Designing a nanobody against ribosomal protein S12

The binder covers a largely helical face of Paenibacillus ribosomal protein S12, where hydrophobic side chains lie among glutamates, lysines and small polar residues.

The target, possibly one domain of the protein: MLEQYPVEIWNGGKIHRINNSVIHLMRGQVYNIDGQSFFTFGGAASHDKEYRKEGKSWWRREMPSPEEYIEGLSNLEKADWKVDYIITHTCSTKALDFIKAQLNIHMDADEMHSYFKEMEQKLDYKQWYFGHFHHNFELPNKMRLLYTDMIRIY

The starting nanobody: EVQLVESGGRLVRTGGSLRLSCAASGFTFPINVMGWFRQAPGKEREVVAAISRSQRFIWHADFVKGRFTISRDNAKNTVYLQMNSLKPEDTAVYYCAAVVNEPIGGREVQFLYWGQGTQVTVSS

Modelled complex:
């Protein structure tokens, strides 16, 4: 589990160092990489959480802790609500609605989509990248869904 | 010594209103974010609402949206939670939280502070 790896500061934000070549960018962090600022927020709720378990538990480990939500806001407040790039696993409520229409699927929004909705309205950013949905396409409001595409950011 | 002290929790009837306060003292650095969290018995602590020092960001969890309003008085270092249309499922201990960046050893370290909590009980 990522919690077992030590936390350190890397380029201005918290990471878990897995080994000399691999790091995990933690939720709610702002990094400065090559003079560009990046807000990162990984993870999403499991779609299979009601199917997961003997003992009827579901996979709550994927949702952010209360601490992760509020610390992310503090980092953005410090950055005066301006970053160059946003990288998340899932997306805002508005982006989710667009994806549902494009893919003709039904999916309920959750707290994380709501959290990102408020960020979409308040942040000044150049581009927002996310995954999770196993497709590649561009969305309104400077957003891009990635799955198998490789892109150059800057 | 830093402290967060919640007040205002009590027993109220369904449909009633309460106003919670949390006074922050002993902080020498600005509090970037203040928030309210709650924990019902046997459940995990969950975020209720958060507000940034600049007040550019004000967020309410979906389960309280339209009923609860977070606000902040920076001059008093106090955060409030106005709770309207209370339901039995709002019964919980409500915790105040504050996030502060403090310089230590030439670096900024982010700290999360918690209050002791105030009990809100909503009866049928």
């Amino acid at each position: 589990m990522l919690e077992q790896y030590p936390v350190e500061i890397w380029n201005g934000g918290k990471i878990h160092r897995i080994n000399n070549s691999v790091i995990h960018l933690m939720r709610g962090q702002v990094y400065n990489i090559d003079g560009q600022s990046f807000f990162t927020f990984g993870g999403a709720a499991s779609h299979d959480k009601e199917y997961r378990k003997e003992g009827k538990s579901w996979w709550r480990r994927e949702m952010p802790s209360p601490e992760e939500y509020i610390e992310g806001l503090s980092n953005l407040e410090k950055a005066d609500w301006k970053v160059d790039y946003i990288i998340t696993h899932t997306c805002s409520t508005k982006a989710l609605d667009f994806i549902k229409a494009q893919l003709n699927i039904h999916m309920d929004a959750d707290e994380m989509h709501s959290y990102f909705k408020e960020m979409e309205q308040k942040l000044d950013y150049k581009q927002w990248y996310f995954g999770h949905f196993h497709h590649n396409f561009e969305l309104p409001n400077k957003m891009r869904l990635l799955y198998t595409d490789m892109i150059r950011i800057y | 010594e830093v402290q967060l002290v919640e007040s205002g929790g009590r027993l109220v009837r369904t449909g009633g209103s309460l106003r919670l306060s949390c006074a922050a003292s002993g902080f020498t650095f600005p509090i970037n974010v203040m928030g309210w969290f709650r924990q019902a018995p046997g459940k995990e602590r969950e975020v209720v609402a958060a507000i940034s020092r600049s007040q550019r960001f004000i967020w309410h969890a979906d389960f309280v949206k339209g009923r609860f309003t977070i606000s902040r008085d920076n001059a008093k270092n106090t955060v409030y939670l106005q709770m309207n249309s209370l339901k039995p499922e709002d019964t919980a201990v409500y915790y105040c939280a504050a996030v502060v960046n403090e310089p230590i050893g030439g670096r900024e370290v982010q700290f999360l502070y918690w209050g002791q909590g105030t009990q809100v009980t909503v009866s049928s």

All structures and binding effects here are computed rather than measured, and may be mistaken. Numbering runs sequentially along each chain, not by an antibody scheme.

Initially, the binder's CDR1 loop lies over target Ile70, Leu73 and Ser74, CDR2 meets target Glu77 and Trp81, and CDR3 reaches target Glu71 and Lys78. Each variant edits the reference, the best binder so far, and is compared with it. Edits carry forward only when a variant becomes the reference.

1. The way I see it, editing arginine 56 to isoleucine, phenylalanine 57 to methionine and asparagine 101 to phenylalanine is a predicted gain for binding. In CDR2, Ile56 gives up a salt bridge and hydrogen bond to target Asp80 but stays against Trp81, while Met57 keeps its predecessor's partners. In CDR3, Phe101 rests on target Ser74 and Lys78, which asparagine only grazed. That packing may help, although no edit is isolated. This variant becomes the reference.

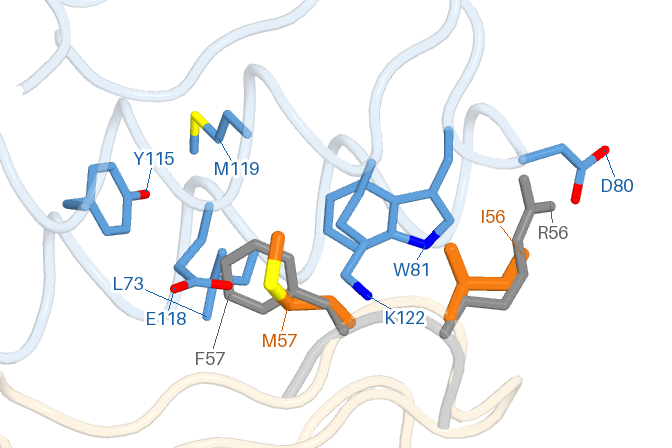
Arginine 56 to isoleucine and phenylalanine 57 to methionine near target Asp80, Trp81 and Met119, with old side chains gray, new ones orange and target residues blue. Only one of the repeated predictions is pictured each time, with dashes for its possible hydrogen bonds; the text goes by what most predictions agree on, which may be fewer bonds.

2. All told, the variant with asparagine 32 to arginine and serine 52 to leucine is predicted to bind far more weakly. The original side chains hydrogen-bond to target Ser74 and Glu77, respectively. The larger replacements may not fit, but the variant cannot be placed reliably, so its contacts are unknown.

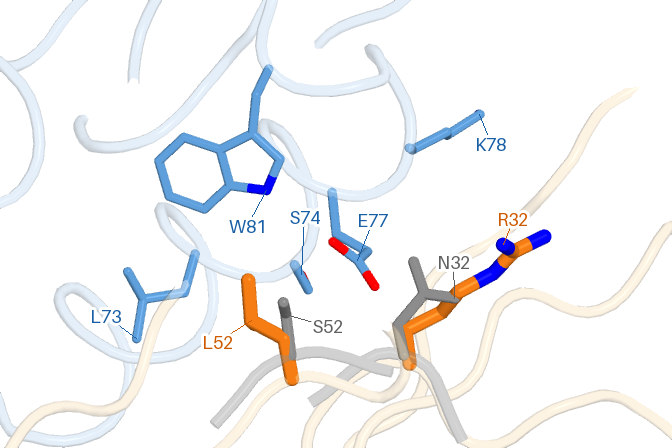
Asparagine 32 to arginine and serine 52 to leucine, with target Ser74, Glu77 and Trp81.

3. It would seem that serine 52 to isoleucine leaves predicted affinity much lower. Isoleucine touches target Glu77 and Trp81 but has no hydroxyl to bond with the glutamate, and binder Arg53 loses its backbone bond there too. Added packing appears a poor substitute for satisfying this carboxylate.

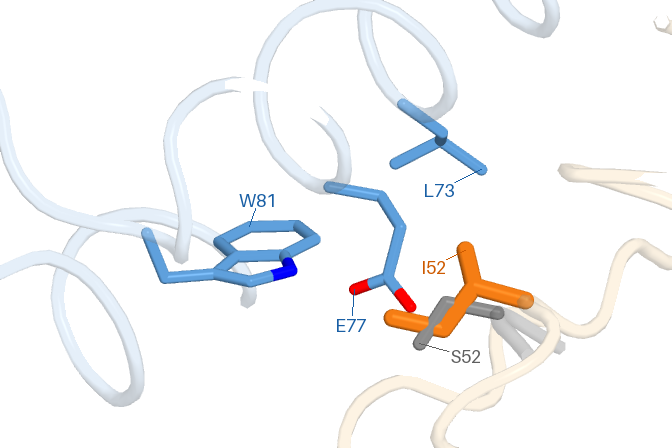
Serine 52 to isoleucine beside target Leu73, Glu77 and Trp81.

4. Editing glutamine 55 to glycine, isoleucine 56 to arginine and phenylalanine 101 to histidine probably impairs binding, as modelled. Binder position 55 makes no lasting contact either way, and Arg56 recovers its salt bridge to target Asp80. Binder His101 trades packing on target Ser74 for a hydrogen bond. The polar contacts may not repay the lost hydrophobic surface, or glycine may loosen CDR2.

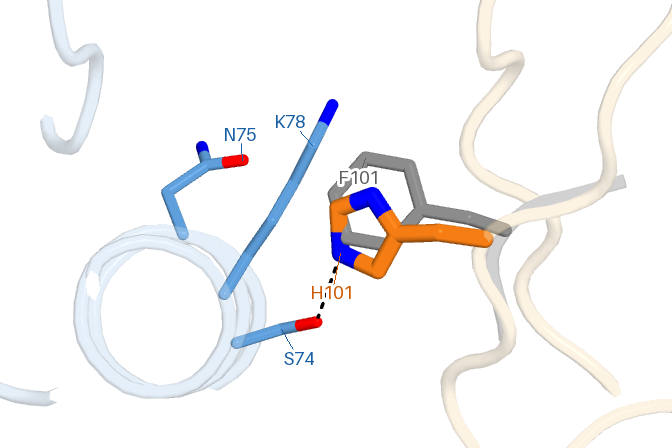
Phenylalanine 101 to histidine near target Ser74, Asn75 and Lys78.

5. As I read the prediction, valine 33 to isoleucine is a non-event for binding. Either CDR1 side chain sits against target Ile70, Leu73 and Ser74, so the extra carbon finds no new partner. Elsewhere, a salt bridge to target Arg60 returns while some packing disappears.

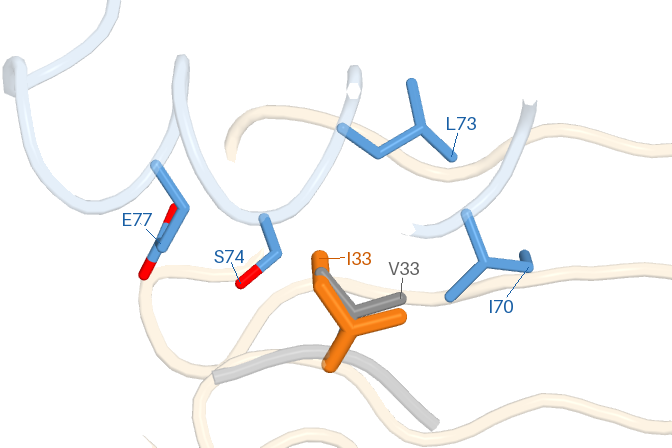
Valine 33 to isoleucine among target Ile70, Leu73 and Ser74.

6. All told, the serine 52 to glutamate variant is expected to bind far more weakly. No dependable arrangement of the complex emerges. A plausible cause is that the hydroxyl donating to target Glu77 gives way to a longer group that repels it.

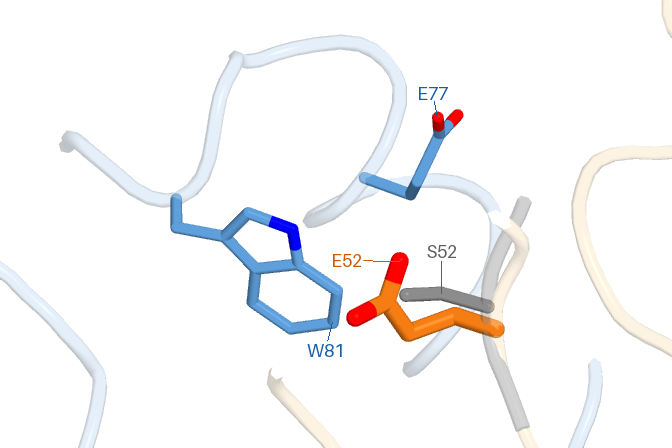
Serine 52 to glutamate, with target Glu77 and Trp81.

7. It would seem that asparagine 32 to aspartate leaves computed affinity lower. This CDR1 residue still touches target Glu77 but no longer bonds to the side chain or backbone of target Ser74. Since the shape hardly changes, the missing amide donor and new negative charge are the likely causes.

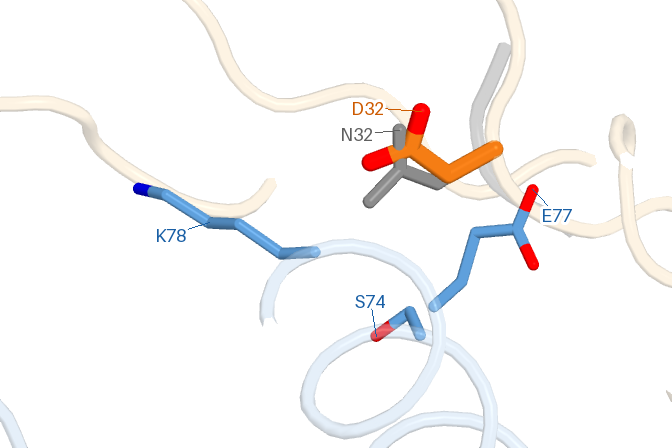
Asparagine 32 to aspartate beside target Ser74 and Glu77.

8. Serine 54 to glutamate probably impairs binding, according to the prediction. This CDR2 position keeps its backbone hydrogen bond to target Glu77 but loses the side-chain one, and binder Asn32 loses its hold on target Ser74 and Glu77. Again, an acid seems ill suited beside another acid.

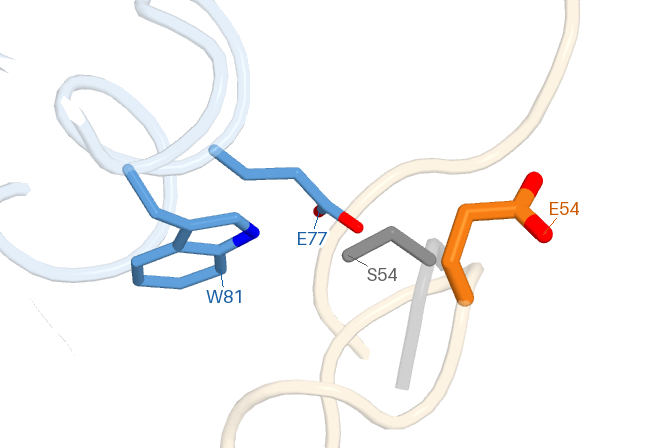
Serine 54 to glutamate near target Glu77 and Trp81.

9. The way I see it, combining serine 52 to glycine, arginine 53 to tyrosine and phenylalanine 101 to tyrosine is a predicted loss for binding. Binder Gly52 scarcely reaches target Glu77, though the new Tyr53 preserves the backbone bond. Binder Tyr101 adds hydrogen bonds to target Ser74 and Asn75, while binder Asn32 loses its own to Ser74. The losses may outweigh the additions, but the edits cannot be separated.

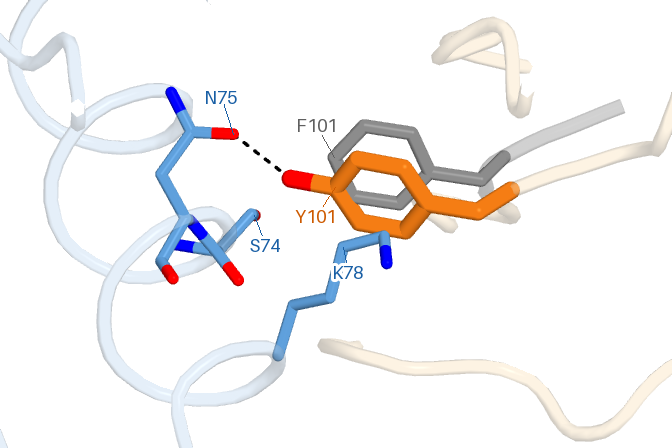
Phenylalanine 101 to tyrosine near target Ser74, Asn75 and Lys78.

10. All told, the glycine 35 to alanine variant is predicted to bind about as strongly as the reference. The added methyl in CDR1 meets target Ile70, which glycine hardly reached. Perhaps offsetting this, binder Asn32 loses its bond to the target Ser74 side chain, and binder Val47 leaves target Tyr69.

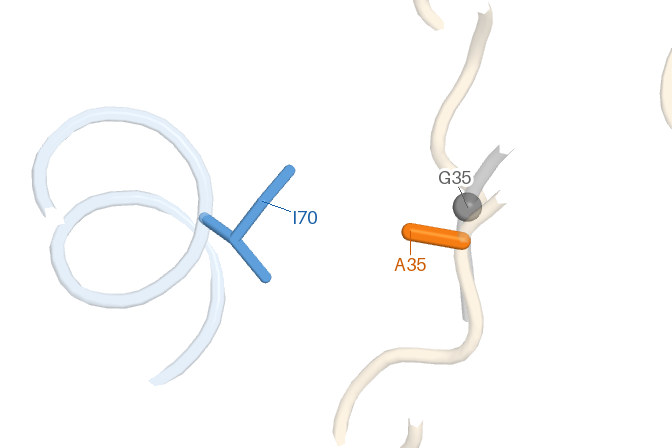
Glycine 35 to alanine beside target Ile70.

11. It would seem that isoleucine 56 to phenylalanine leaves modelled affinity about where it was. The residue stays against target Trp81 and adds packing and a backbone hydrogen bond with Lys122, while binder Met57 loses target Met119. Either hydrophobic side chain appears adequate here.

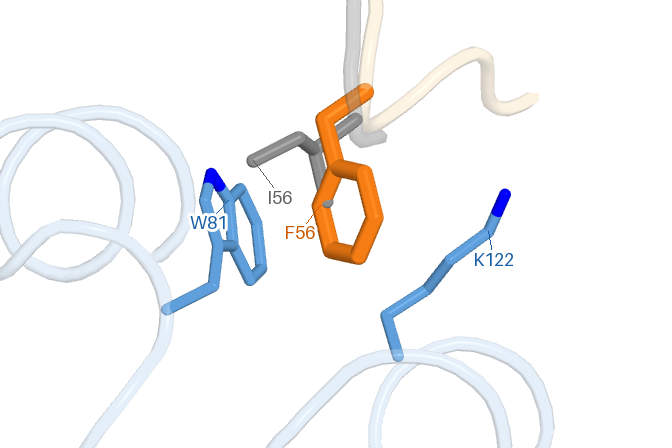
Isoleucine 56 to phenylalanine near target Trp81 and Lys122.

12. Pairing asparagine 32 to aspartate with phenylalanine 101 to tyrosine is expected to impair binding. Binder Asp32 again fails to hydrogen-bond with target Ser74. Binder Tyr101 bonds to target Asn75 and keeps Lys78, but no longer covers Ser74. Tyrosine evidently does not rescue the aspartate.

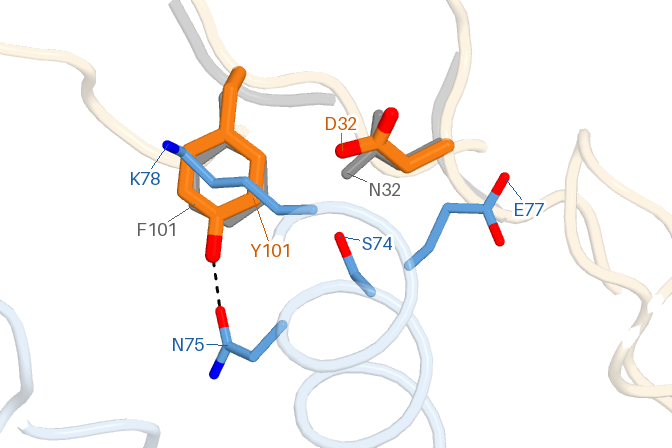
Asparagine 32 to aspartate and phenylalanine 101 to tyrosine, with target Ser74, Asn75, Glu77 and Lys78.

13. To my eye, editing asparagine 32 to aspartate, methionine 57 to phenylalanine and valine 100 to threonine is a large predicted loss. Binder Asp32 forfeits the bonds to target Ser74, and binder Phe57 lacks methionine's contact with target Lys122. Position 100 in CDR3 has no stable target partner either way. The drop exceeds that for aspartate alone, suggesting that one or both other edits contribute.

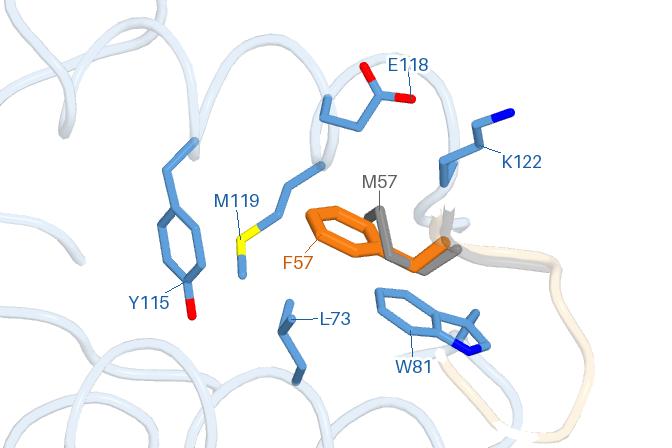
Methionine 57 to phenylalanine among target Leu73, Trp81, Met119 and Lys122.

14. All told, the variant with asparagine 32 to threonine and leucine 112 to isoleucine is predicted to bind more strongly. Binder Thr32 loses the bond to the backbone of target Ser74, but keeps the side-chain bond and packs against Ser74 and Glu77. In CDR3, Ile112 retains leucine's contacts with target Glu67 and Ile70. Either branched residue might fit more snugly, so neither takes sole credit. This variant becomes the reference.

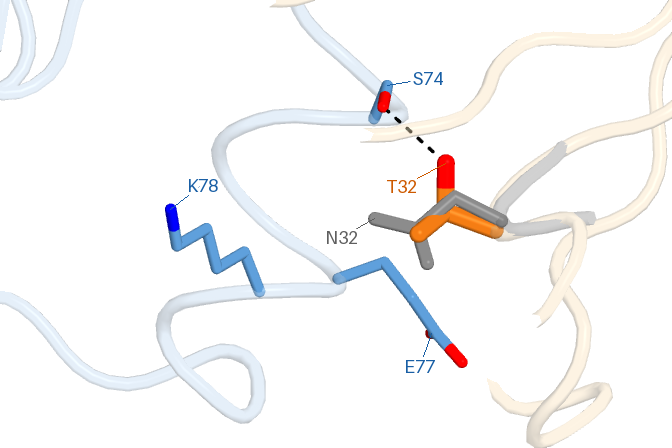
Asparagine 32 to threonine beside target Ser74, Glu77 and Lys78.

15. It would seem that serine 52 to arginine, methionine 57 to valine and phenylalanine 101 to threonine together leave predicted affinity much lower. The binder's placement is too uncertain to assign contacts. Arginine may crowd target Glu77, while the smaller residues may surrender packing around target Trp81 and Lys78.

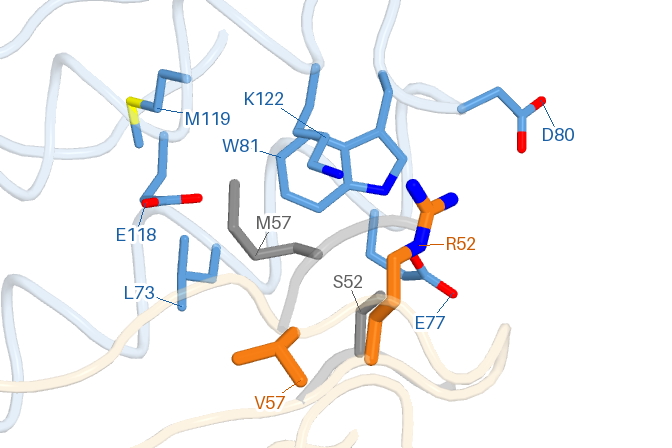
Serine 52 to arginine and methionine 57 to valine, overlaid on the reference's pose near target Glu77, Trp81 and Met119.

16. Phenylalanine 111 to lysine probably improves binding, as modelled. Neither CDR3 side chain holds a steady contact with the target, so direct contacts do not explain the gain. The effect may be indirect: binder Gln110 gains a hydrogen bond to target Asn75, and binder Val47 regains target Pro66. This variant becomes the reference.

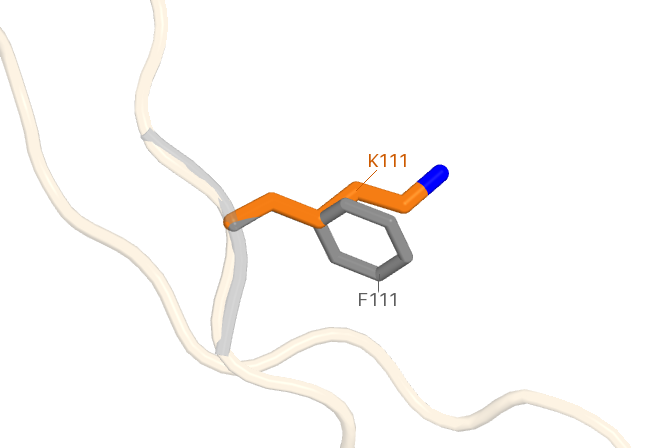
Phenylalanine 111 to lysine, with no target residue near enough to draw.

The best design is variant 16, predicted to bind far better than the start. Its new residues are Thr32, Ile56, Met57, Phe101, Lys111 and Ile112.

Its sequence: EVQLVESGGRLVRTGGSLRLSCAASGFTFPITVMGWFRQAPGKEREVVAAISRSQIMIWHADFVKGRFTISRDNAKNTVYLQMNSLKPEDTAVYYCAAVVFEPIGGREVQKIYWGQGTQVTVSS

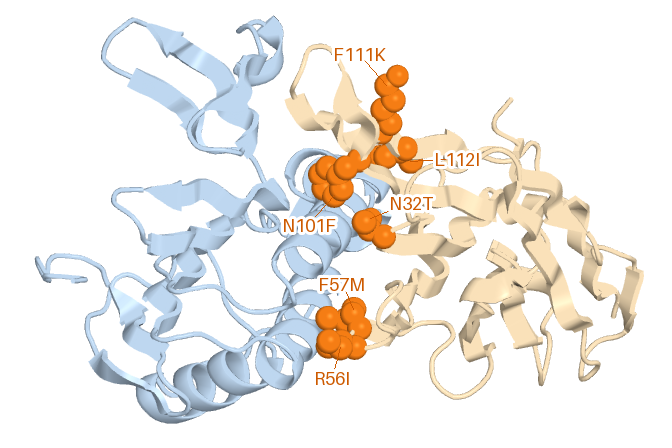
The final complex, with the target pale blue, the binder pale orange and side chains that differ from the start as orange spheres.

Against this target, the predictions favor small, neutral hydrogen-bond donors at the centre: binder Ser52 and Ser54 for target Glu77, and threonine or asparagine at binder position 32 for target Ser74. Around them they favor hydrophobic packing, with binder Ile56 or Phe56 on target Trp81, binder Met57 among target Leu73, Trp81 and Met119, and binder Phe101 over target Ser74 and Lys78. Support for Met57, Phe101, Thr32 and Ile112 in the binder comes only from combined edits, whereas its Lys111 is favored alone.

The binder's framework residues Phe37, Val47, Trp59 and Trp114 supply further packing, though no variant tests them. Slightly more bulk at binder position 33 or 35 brings no predicted benefit. The predictions argue against acids at binder positions 32, 52 and 54, and above all against replacing Ser52.